The binder in this study covers a mostly helical patch on the protein BUD31 homolog, where exposed hydrophobic side chains lie among acidic and basic ones. It is a nanobody, a single antibody domain that presents three loops, CDR1, CDR2 and CDR3. No experiment stands behind what follows: the structures and the binding outcomes are all predictions.

Target sequence: MPKVRRSRKPPPDGWELIEPTLEELEQKMREAETEPHEGKRITESLWPIFKIHHQKSRYIYDLFYRRKAISRELYDYCLKEKIADANLIAKWKKSGYENLCCLRCIQTRDTNFGTNCICRVPKSKLEEGRIVECVHCGCRGCSG

Starting nanobody sequence: EVQLVESGGGLVQAGGSLRLSCVASGITIIYRLMAWYRQPPGNERDWVATIFGTNTNYADSVKGRFTVSRDNAKNTLYLQMNSLEPEDTATYYCWDYLNDIWGQGTLVTVSS

The predicted pose of the binder on its target:
Amino acid sequence: MPKVRRSRKPPPDGWELIEPTLEELEQKMREAETEPHEGKRITESLWPIFKIHHQKSRYIYDLFYRRKAISRELYDYCLKEKIADANLIAKWKKSGYENLCCLRCIQTRDTNFGTNCICRVPKSKLEEGRIVECVHCGCRGCSG
Amino acid sequence: EVQLVESGGGLVQAGGSLRLSCVASGITIIYRLMAWYRQPPGNERDWVATIFGTNTNYADSVKGRFTVSRDNAKNTLYLQMNSLEPEDTATYYCWDYLNDIWGQGTLVTVSS
């Protein structure tokens, strides 16, 4: 009798605690994708996309690893459903990458010299007063 | 625009109690990860308490004395501080994790 297939299984316990924040981030993503780009450089028009991707992943990472406020089941669900980026989270667990803004900043094929994005340069190695902007998310540095 | 406004600070004698309030605007605090921090004079901000749903966590120095809670209808976060000690003297801030937004703080002074 039931010919209708469910599109996905029910979320694990605790979903109701994280869903509102995730929905807010999705709404910000939708707004960023439809925002007029008049007067903006093309990289600036993409900054919110990378920033929100980071925020979604960081939220889940912090809740699970740092605050221990969600179950492993709910955490795994977020990874399986691509709500959080498992590859980015794996990098955050490595020394020197705890605050990595996105994976593209360490993909050398995206640079002329096979080096990481300027946002990966520690502030102690920059000329005094130099301000850097990540080409992907606009951050001022993510190496620490 | 997200704003957090703390209130309820003041001068209190050791052993006393205070309840701090943090009124939020531009966000709805239900189910949001929020925290209280404090900055003692001349020191860095120290974490005090975090609330997420029914999950609450406290710094060891305040466990059993402080309670974080919220009133969803008033969109307000509370910190109930009991058995206050001079070491609790600080400016207290509420914090919204998602937007990394702080209030302006409310000063609590605990006298001997």
């Amino acid at each position: 009798m039931p010919k209708v297939r469910r599109s996905r299984k029910p979320p694990p316990d605790g979903w109701e605690l994280i869903e509102p924040t995730l929905e807010e981030l999705e709404q910000k993503m939708r707004e960023a994708e439809t925002e007029p780009h008049e007067g903006k450089r093309i990289t600036e028009s993409l900054w919110p996309i990378f920033k929100i991707h980071h925020q979604k992943s960081r939220y889940i990472y912090d809740l699970f690893y740092r605050r221990k406020a969600i179950s492993r089941e709910l955490y795994d669900y977020c990874l399986k459903e691509k709500i959080a980026d498992a590859n980015l989270i794996a990098k955050w667990k490595k020394s020197g990458y705890e605050n990595l803004c996105c994976l593209r900043c360490i993909q050398t094929r995206d640079t002329n010299f096979g080096t990481n994005c300027i946002c990966r340069v520690p502030k102690s190695k920059l000329e005094e007063g130099r301000i850097v902007e990540c080409v992907h998310c606009g951050c001022r540095g993510c190496s620490g | 625009e997200v704003q957090l406004v703390e209130s309820g600070g003041g001068l209190v004698q050791a052993g006393g109690s205070l309840r701090l309030s943090c009124v939020a605007s531009g966000i709805t605090i239900i189910y949001r990860l929020m925290a209280w921090y404090r900055q003692p004079p001349g020191n860095e901000r120290d974490w005090v308490a975090t609330i997420f749903g029914t999950n609450t966590n406290y710094a060891d120095s305040v466990k059993g004395r402080f309670t974080v809670s919220r009133d969803n209808a008033k969109n307000t976060l509370y910190l109930q501080m009991n058995s206050l000690e001079p070491e609790d003297t600080a400016t207290y801030y509420c914090w919204d994790y998602l937007n990394d937004i702080w209030g302006q703080g409310t000063l609590v002074t605990v006298s001997s």

Residues are numbered sequentially along each chain, so the nanobody's positions do not follow a standard antibody scheme. In the starting model, CDR1 places Y31 against the target's L17 and L33 against its L63 and R67, while R32 forms a salt bridge with target E24. In CDR2, T50 hydrogen-bonds to target R67, and F52 rests on target L17, I18, L63 and A69. In CDR3, Y97 lies against target Y59 and D62 and hydrogen-bonds to D62 and the backbone of R58. Beside it, L98 contacts target T21, E24 and L25, and N99 hydrogen-bonds to target K28.

Each variant is made from the best design so far, called the parent, and is compared with it. All substitutions are in the binder.

## Variant 1: N57E

With N57E in CDR2, predicted binding is improved. The original asparagine only grazes the target's R67, whereas the glutamate forms a salt bridge with it. Glutamate is one methylene longer and carries a negative charge, so the likely explanation is that it both reaches and complements the arginine. N57E is carried forward in the new parent.

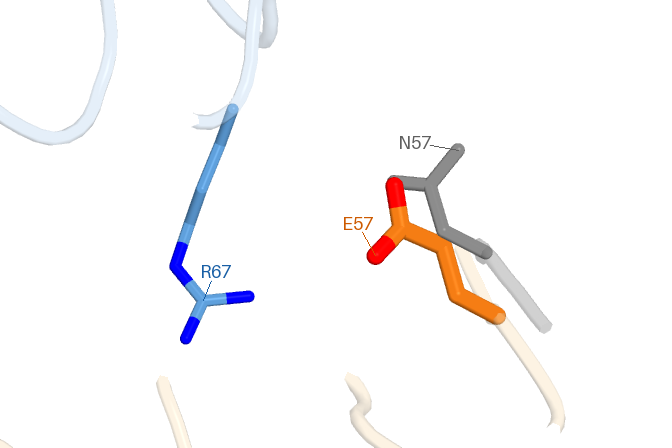
N57E beside target R67, with the old side chain in gray, the new one in orange and the target in blue. In every panel, a dashed line is a polar contact in that particular model; the description keeps to bonds found in a majority of the models.

## Variant 2: L33S/G53L/E57D/L98M

The modelled interface deteriorates sharply with L33S/G53L/E57D/L98M, and the binder can no longer be placed reliably. In the parent, L33 lies against target R67, E57 pairs with the same arginine, and G53 brushes target L17. L98 contacts target T21, E24 and L25, and its backbone hydrogen-bonds to Q55.

The variant shortens both side chains at R67, adds bulk where there was a glycine, and trades a branched leucine for a flexible methionine. Any of these could hurt, and their effects cannot be separated. The parent stays.

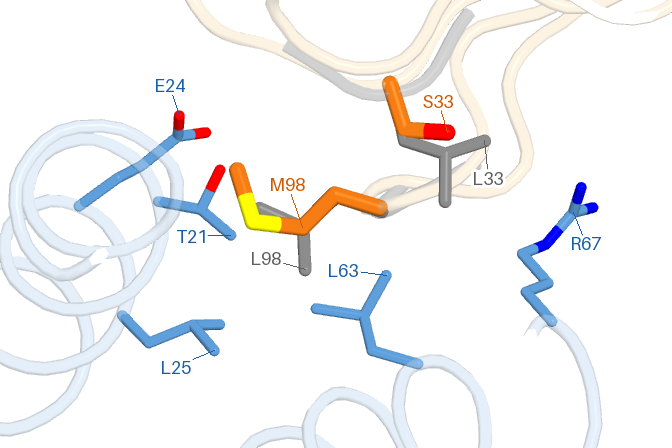
L98M and L33S laid onto the parent's pose, with target T21, E24, L25, L63 and R67.

## Variant 3: R32L/N55S/Y97N/L98I

R32L/N55S/Y97N/L98I has a strongly negative predicted effect, leaving no trustworthy model of the complex. Leucine at 32 cannot keep the salt bridge to target E24, and asparagine at 97 lacks the ring that lies against target Y59 and D62. Isoleucine at 98 moves the branch point closer to the backbone, while N55 has only a marginal contact with target A69 to lose. The lost charge and ring are plausible causes, but neither is isolated here, and the variant is dropped.

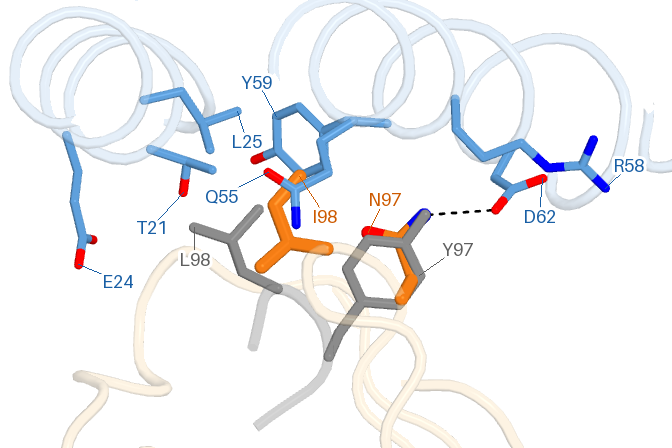
L98I and Y97N with target T21, E24, L25, Q55, R58, Y59 and D62.

## Variant 4: L98W

On its own, L98W scores far below the parent in predicted binding. The leucine sits against T21, E24 and L25 on a target helix, with its backbone bonded to Q55. With tryptophan, no dependable binding position emerges. A large, rigid indole probably does not fit the space that leucine occupies, so L98 is kept.

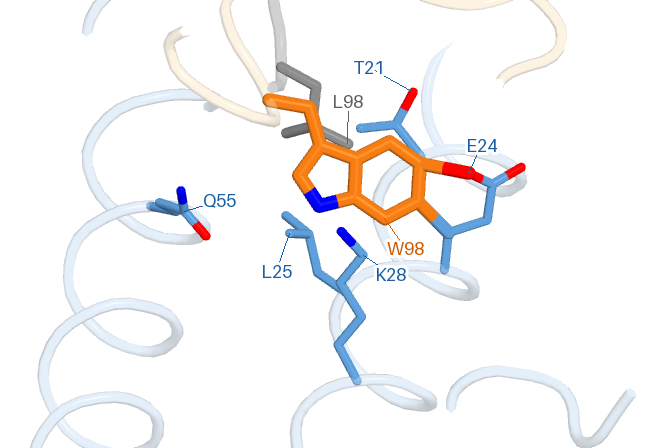
L98W with target T21, E24, L25, K28 and Q55.

## Variant 5: N99Y

The modelled interface improves with N99Y, one position further along CDR3. Asparagine offers a hydrogen bond to target K28. Tyrosine gives that up, but hydrogen-bonds to target E24 and lies against both E24 and K28.

Charged residues have nonpolar stems, which an aromatic ring can cover while its hydroxyl serves a polar partner. That combination probably accounts for the gain. The parent now carries N57E/N99Y.

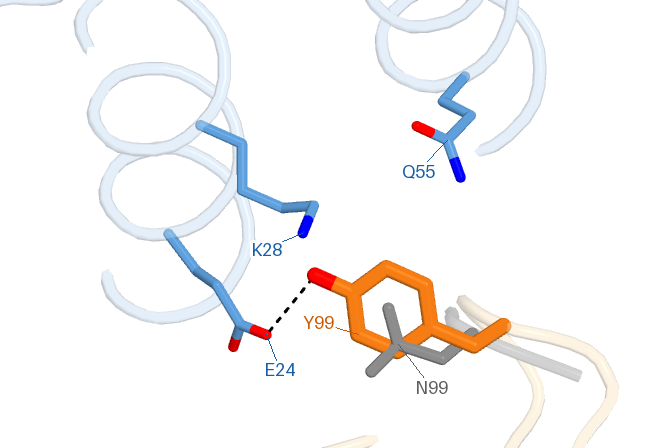
N99Y with target E24, K28 and Q55.

## Variant 6: Y97F

Predicted binding is greatly reduced by Y97F, and the model no longer settles on a convincing complex. The parent's tyrosine lies against target Y59 and D62, with hydrogen bonds to D62 and the backbone of R58. Phenylalanine keeps the ring and removes only the hydroxyl. This suggests that the polar tip helps anchor CDR3, and that a purely nonpolar ring is a poor neighbour for the aspartate. Y97 is retained.

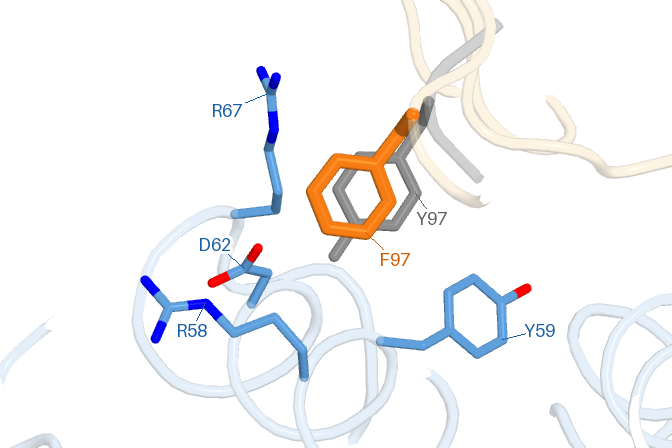
Y97F with target R58, Y59, D62 and R67.

## Variant 7: L33V

L33V in CDR1 also scores far below the parent, with the predicted placement of the binder becoming uncertain. Leucine at this position reaches the target's R67. Valine is similarly hydrophobic, but is shorter and branches next to the backbone. Reach or shape therefore seems to matter more here than hydrophobicity alone. The parent is unchanged.

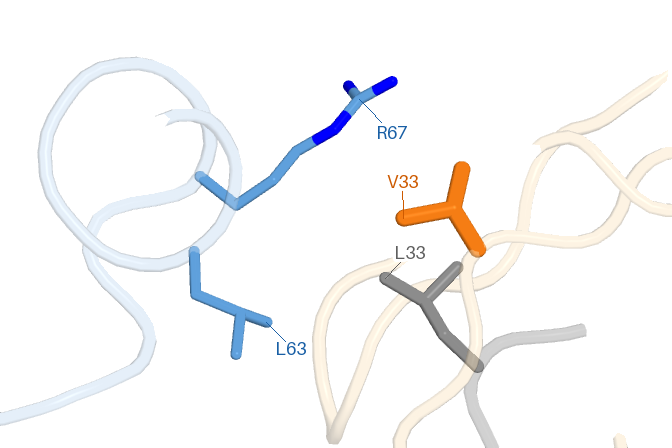
L33V with target L63 and R67.

## Variant 8: Y31A/F52L/G53I/L98F

The predicted effect of Y31A/F52L/G53I/L98F is negative, and the binder adopts a different pose. In the parent, Y31 and F52 share target L17, and F52 also covers I18, L63, A69 and I70. Now A31 just reaches target K28, and L52 lies against E24 and L25. I53 contacts target K28 and bonds through its backbone to E24. F98 moves to target K51, H54, Q55, C137 and C139.

Removing both aromatic rings from the hydrophobic patch may release the original arrangement, although no single substitution can be blamed. The new contacts do not add up to a better design, and the variant is set aside.

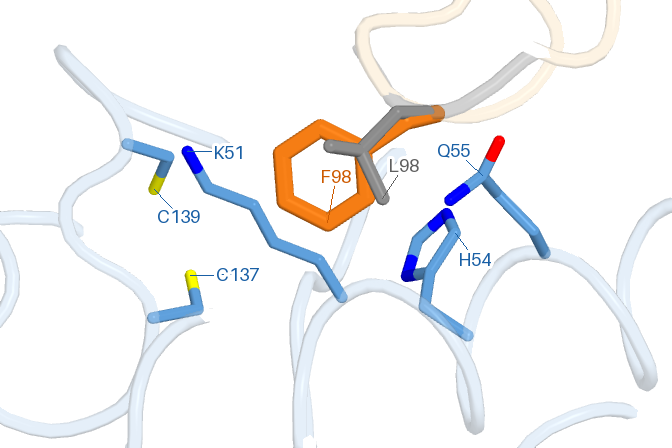
L98F with the old binder laid onto the new pose, beside target K51, H54, Q55, C137 and C139.

## Variant 9: L98F

When L98F is made alone, the modelled interface deteriorates severely. The parent's leucine contacts target T21 and L25, and its backbone bonds to Q55, but the phenylalanine variant has no reliable placement. Together with L98W, this suggests that the site accommodates an aliphatic side chain better than a broad ring. The contacts of F98 in variant 8 belong to another pose and say little about this site. Leucine stays.

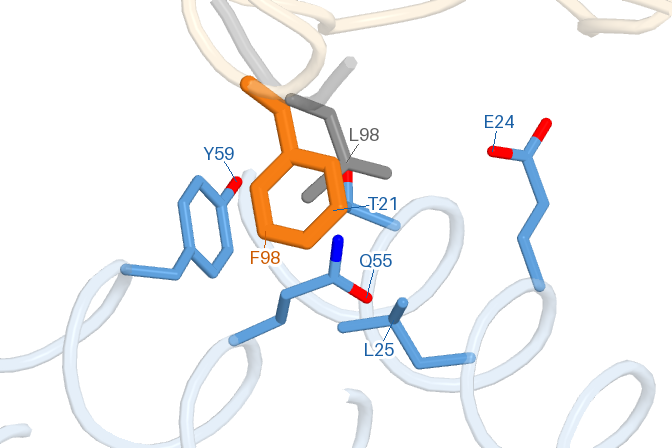
L98F with target T21, E24, L25, Q55 and Y59.

## Variant 10: T54S

Predicted binding is reduced by T54S in CDR2. Neither threonine nor serine makes a persistent contact with the target, so the contacts do not explain the result. Losing the methyl group might alter the loop's conformational preferences, but that is conjecture. The parent keeps T54.

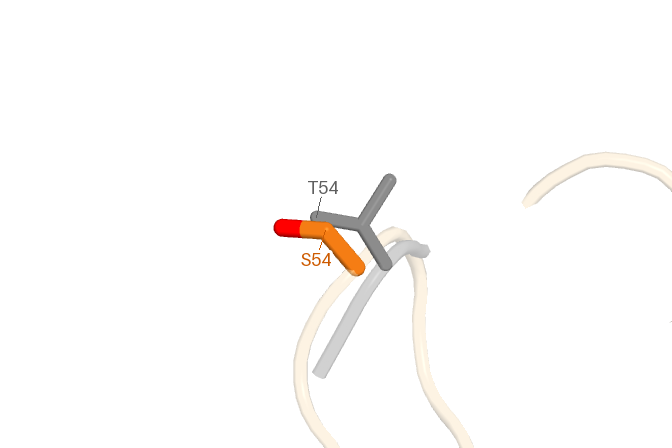
T54S, with no target residue close enough to be drawn.

## Variant 11: Y97W

Y97W scores below the parent in predicted binding. Tryptophan keeps the contact with target Y59 and adds one with Q55, while the binder's L98 picks up target E24. However, the contact with D62 disappears, along with the hydrogen bonds to D62 and the backbone of R58.

As with Y97F, the loss points to the value of tyrosine's hydroxyl. The penalty is milder here, perhaps because the larger ring recovers some contact elsewhere. Tyrosine remains at 97.

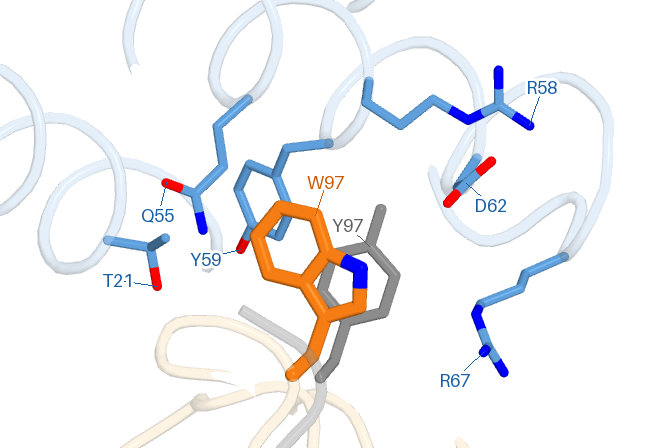
Y97W with target T21, Q55, R58, Y59, D62 and R67.

## Variant 12: I27T/Y31G/F52W/Y99N

With I27T/Y31G/F52W/Y99N, predicted binding is much reduced and no credible complex is obtained. Y31G removes the ring that meets target L17, and F52W enlarges the one on the neighbouring hydrophobic patch. Y99N undoes the earlier gain at target E24 and K28, while I27 has only a glancing contact with E24.

Earlier designs hold their pose with N99, so that reversal is unlikely to be the whole explanation. The variant is discarded.

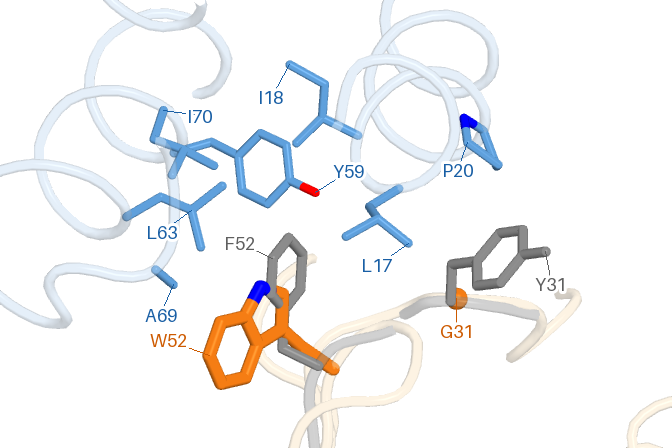
F52W and Y31G laid onto the parent's pose, with target L17, I18, P20, Y59, L63, A69 and I70.

## Variant 13: Y31R/L33E/G53S/Y97I

Y31R/L33E/G53S/Y97I falls far below the parent in the predictions, and its position on the target is unresolved. It puts charges where Y31 meets target L17 and where L33 meets target R67, and adds a small side chain at 53, near L17. Isoleucine at 97 has neither the ring nor the hydroxyl used at target Y59 and D62.

Given the single substitutions at 97, that change could be enough to cause the loss, so little can be concluded about the others. The parent stands.

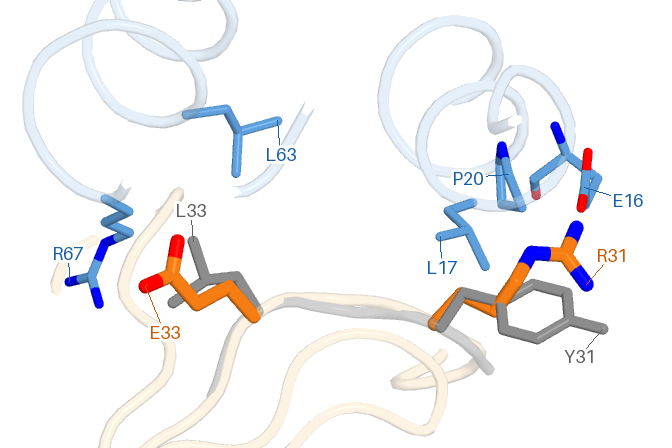
Y31R and L33E laid onto the parent's pose, with target E16, L17, P20, L63 and R67.

## Variant 14: Y31W/F52E/Y97R/L98M

The predicted effect of Y31W/F52E/Y97R/L98M is strongly negative, again without a dependable pose. F52E introduces a carboxylate where the parent covers target L17, I18 and L63, and burying a charge among such residues is usually costly. Arginine at 97 could in principle pair with target D62, but it lacks tyrosine's aromatic ring. The side chains facing target L17 (position 31) and T21 and L25 (position 98) also change shape. The causes remain entangled, and nothing is carried forward.

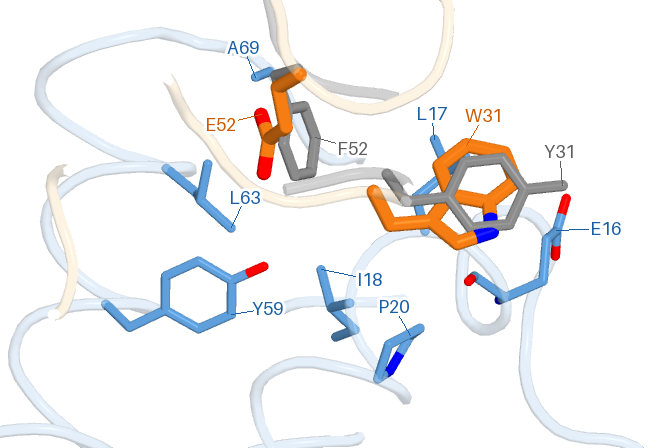
F52E and Y31W laid onto the parent's pose, with target E16, L17, I18, P20, Y59, L63 and A69.

## Variant 15: Y31H/F52L/Y97G/Y99W

The modelled interface deteriorates greatly with Y31H/F52L/Y97G/Y99W, and the binder moves to another part of the target. H31 meets target E33 and T34, and L52 lies against target E33, H37, I42 and I49. G97 skims target F50 and R104, while W99 contacts H53, K82 and D85.

All the substituted positions held aromatic residues at the original site, and changing them together presumably removes too much of its support. The parent is retained.

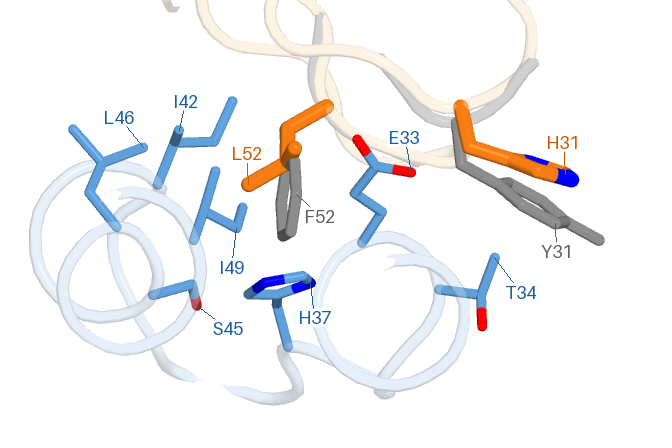
F52L and Y31H with the old binder laid onto the new pose, beside target E33, T34, H37, I42, S45, L46 and I49.

## Variant 16: I27A/I29V/L33E/T54S

Predicted binding is improved by I27A/I29V/L33E/T54S, and the pose shifts. Where L33 simply lay against target R67, the binder's E33 forms salt bridges with both R66 and R67. A27 grazes target E24 as I27 did, and positions 29 and 54 have no lasting target contact before or after.

The shift also affects unchanged residues. The backbone of G26 gains a hydrogen bond to target K28, and T28 settles against target P20 and T21. Meanwhile, F52 leaves target L17, I18 and L63.

L33E is an appealing explanation, since glutamate offers the reach that valine lacks and a charge suited to the arginines. It is never tested alone, however, and the smaller side chains at 27 and 29 may help CDR1 rearrange. T54S, unfavourable by itself, may be either a passenger or useful in this setting. All four substitutions enter the new parent.

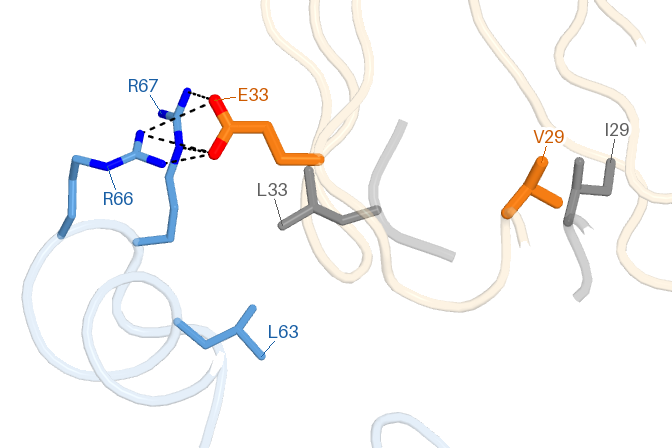
L33E and I29V with target L63, R66 and R67.

## Variant 17: G26E

G26E in CDR1 greatly reduces predicted binding, and the binder's placement becomes doubtful. The parent's glycine hydrogen-bonds to target K28 through its backbone. A glutamate near a lysine might look attractive, but glycine permits close approaches and backbone angles that other residues resist. A side chain here may disturb the loop, and the acidic target E24 is also nearby. G26 is kept.

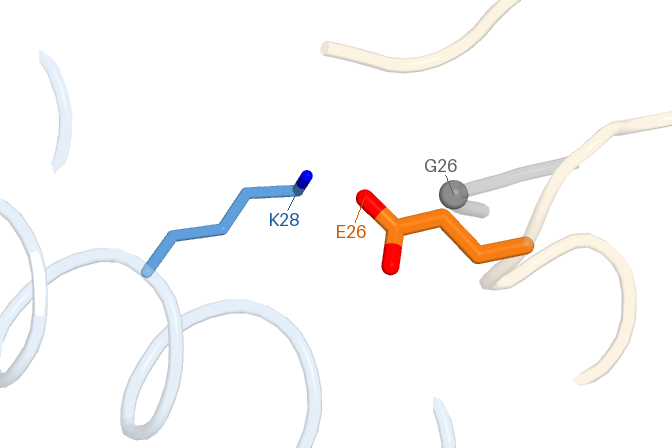
G26E laid onto the parent's pose, with target K28.

## Variant 18: G26Y

With G26Y, the predicted effect is negative. The tyrosine makes only a faint contact with target E24, and the backbone bond to K28 is lost. The binder's T28 also loses target P20 and T21 and its backbone bond to E24. New contacts from V29 to target P20, and from F52 to target L63 and A69, do not compensate.

Since charged and aromatic replacements both fare worse, the simplest inference is that this arrangement of CDR1 favours having no side chain at 26. The parent stays.

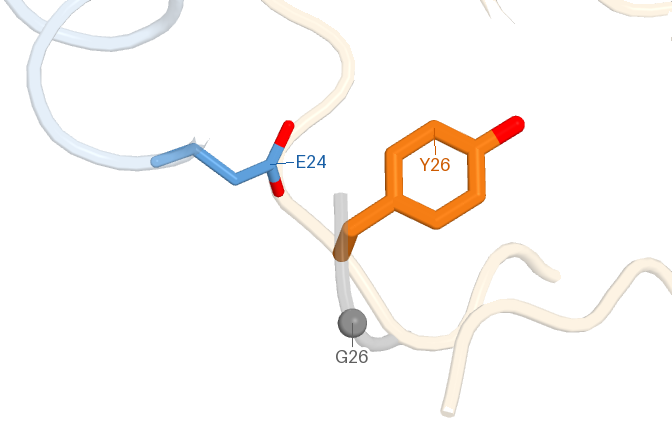
G26Y with target E24.

## The final design

The best design overall is variant 16, which carries I27A/I29V/L33E/T54S/N57E/N99Y relative to the start. Its predicted binding is greatly improved over the starting nanobody's, and its interface is modelled with confidence.

Final nanobody sequence: EVQLVESGGGLVQAGGSLRLSCVASGATVIYREMAWYRQPPGNERDWVATIFGSNTEYADSVKGRFTVSRDNAKNTLYLQMNSLEPEDTATYYCWDYLYDIWGQGTLVTVSS

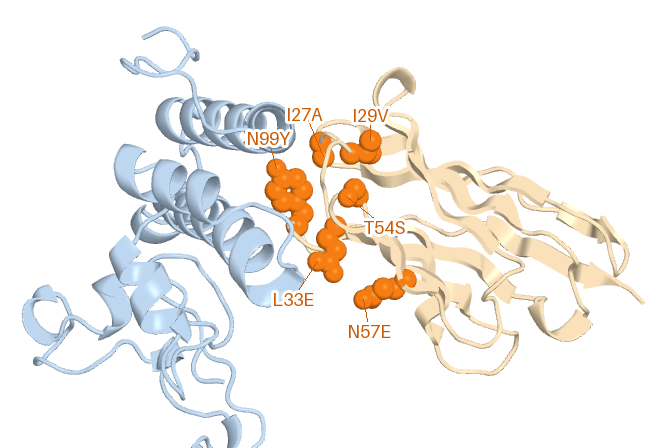
The whole final complex, with the target in pale blue, the binder in pale orange and the side chains that differ from the start as orange spheres.

## What this target wants from a binder

The predictions favour acidic side chains facing the target's R66 and R67. Glutamate at binder position 57 pairs with R67 and is supported by a single substitution. Glutamate at 33 pairs with both arginines, although its benefit is seen only in combination. F52 also rests against R67 in the final pose.

In CDR3, the preferred sequence is tyrosine, leucine, tyrosine. Y97 supplies a ring and a hydrogen bond at target D62, and also contacts R66. L98 ends up against target Q55 and Y59, while Y99 hydrogen-bonds to target E24 and covers L25, K28 and Q55.

In CDR1, the models favour glycine at 26, with its backbone bonded to target K28. T28 and I30 lie against target P20, Y31 covers target L17, L63 and A69, and R32 pairs with target E24. The preferences at these last four positions rest on contacts or combined substitutions, so they are less certain.

The predictions argue against replacing Y97, putting a large aromatic at 98, shortening position 33 to valine, or adding a side chain at 26. They also disfavour changing several aromatic interface residues at once, which in every such variant either displaces the binder or leaves its position uncertain.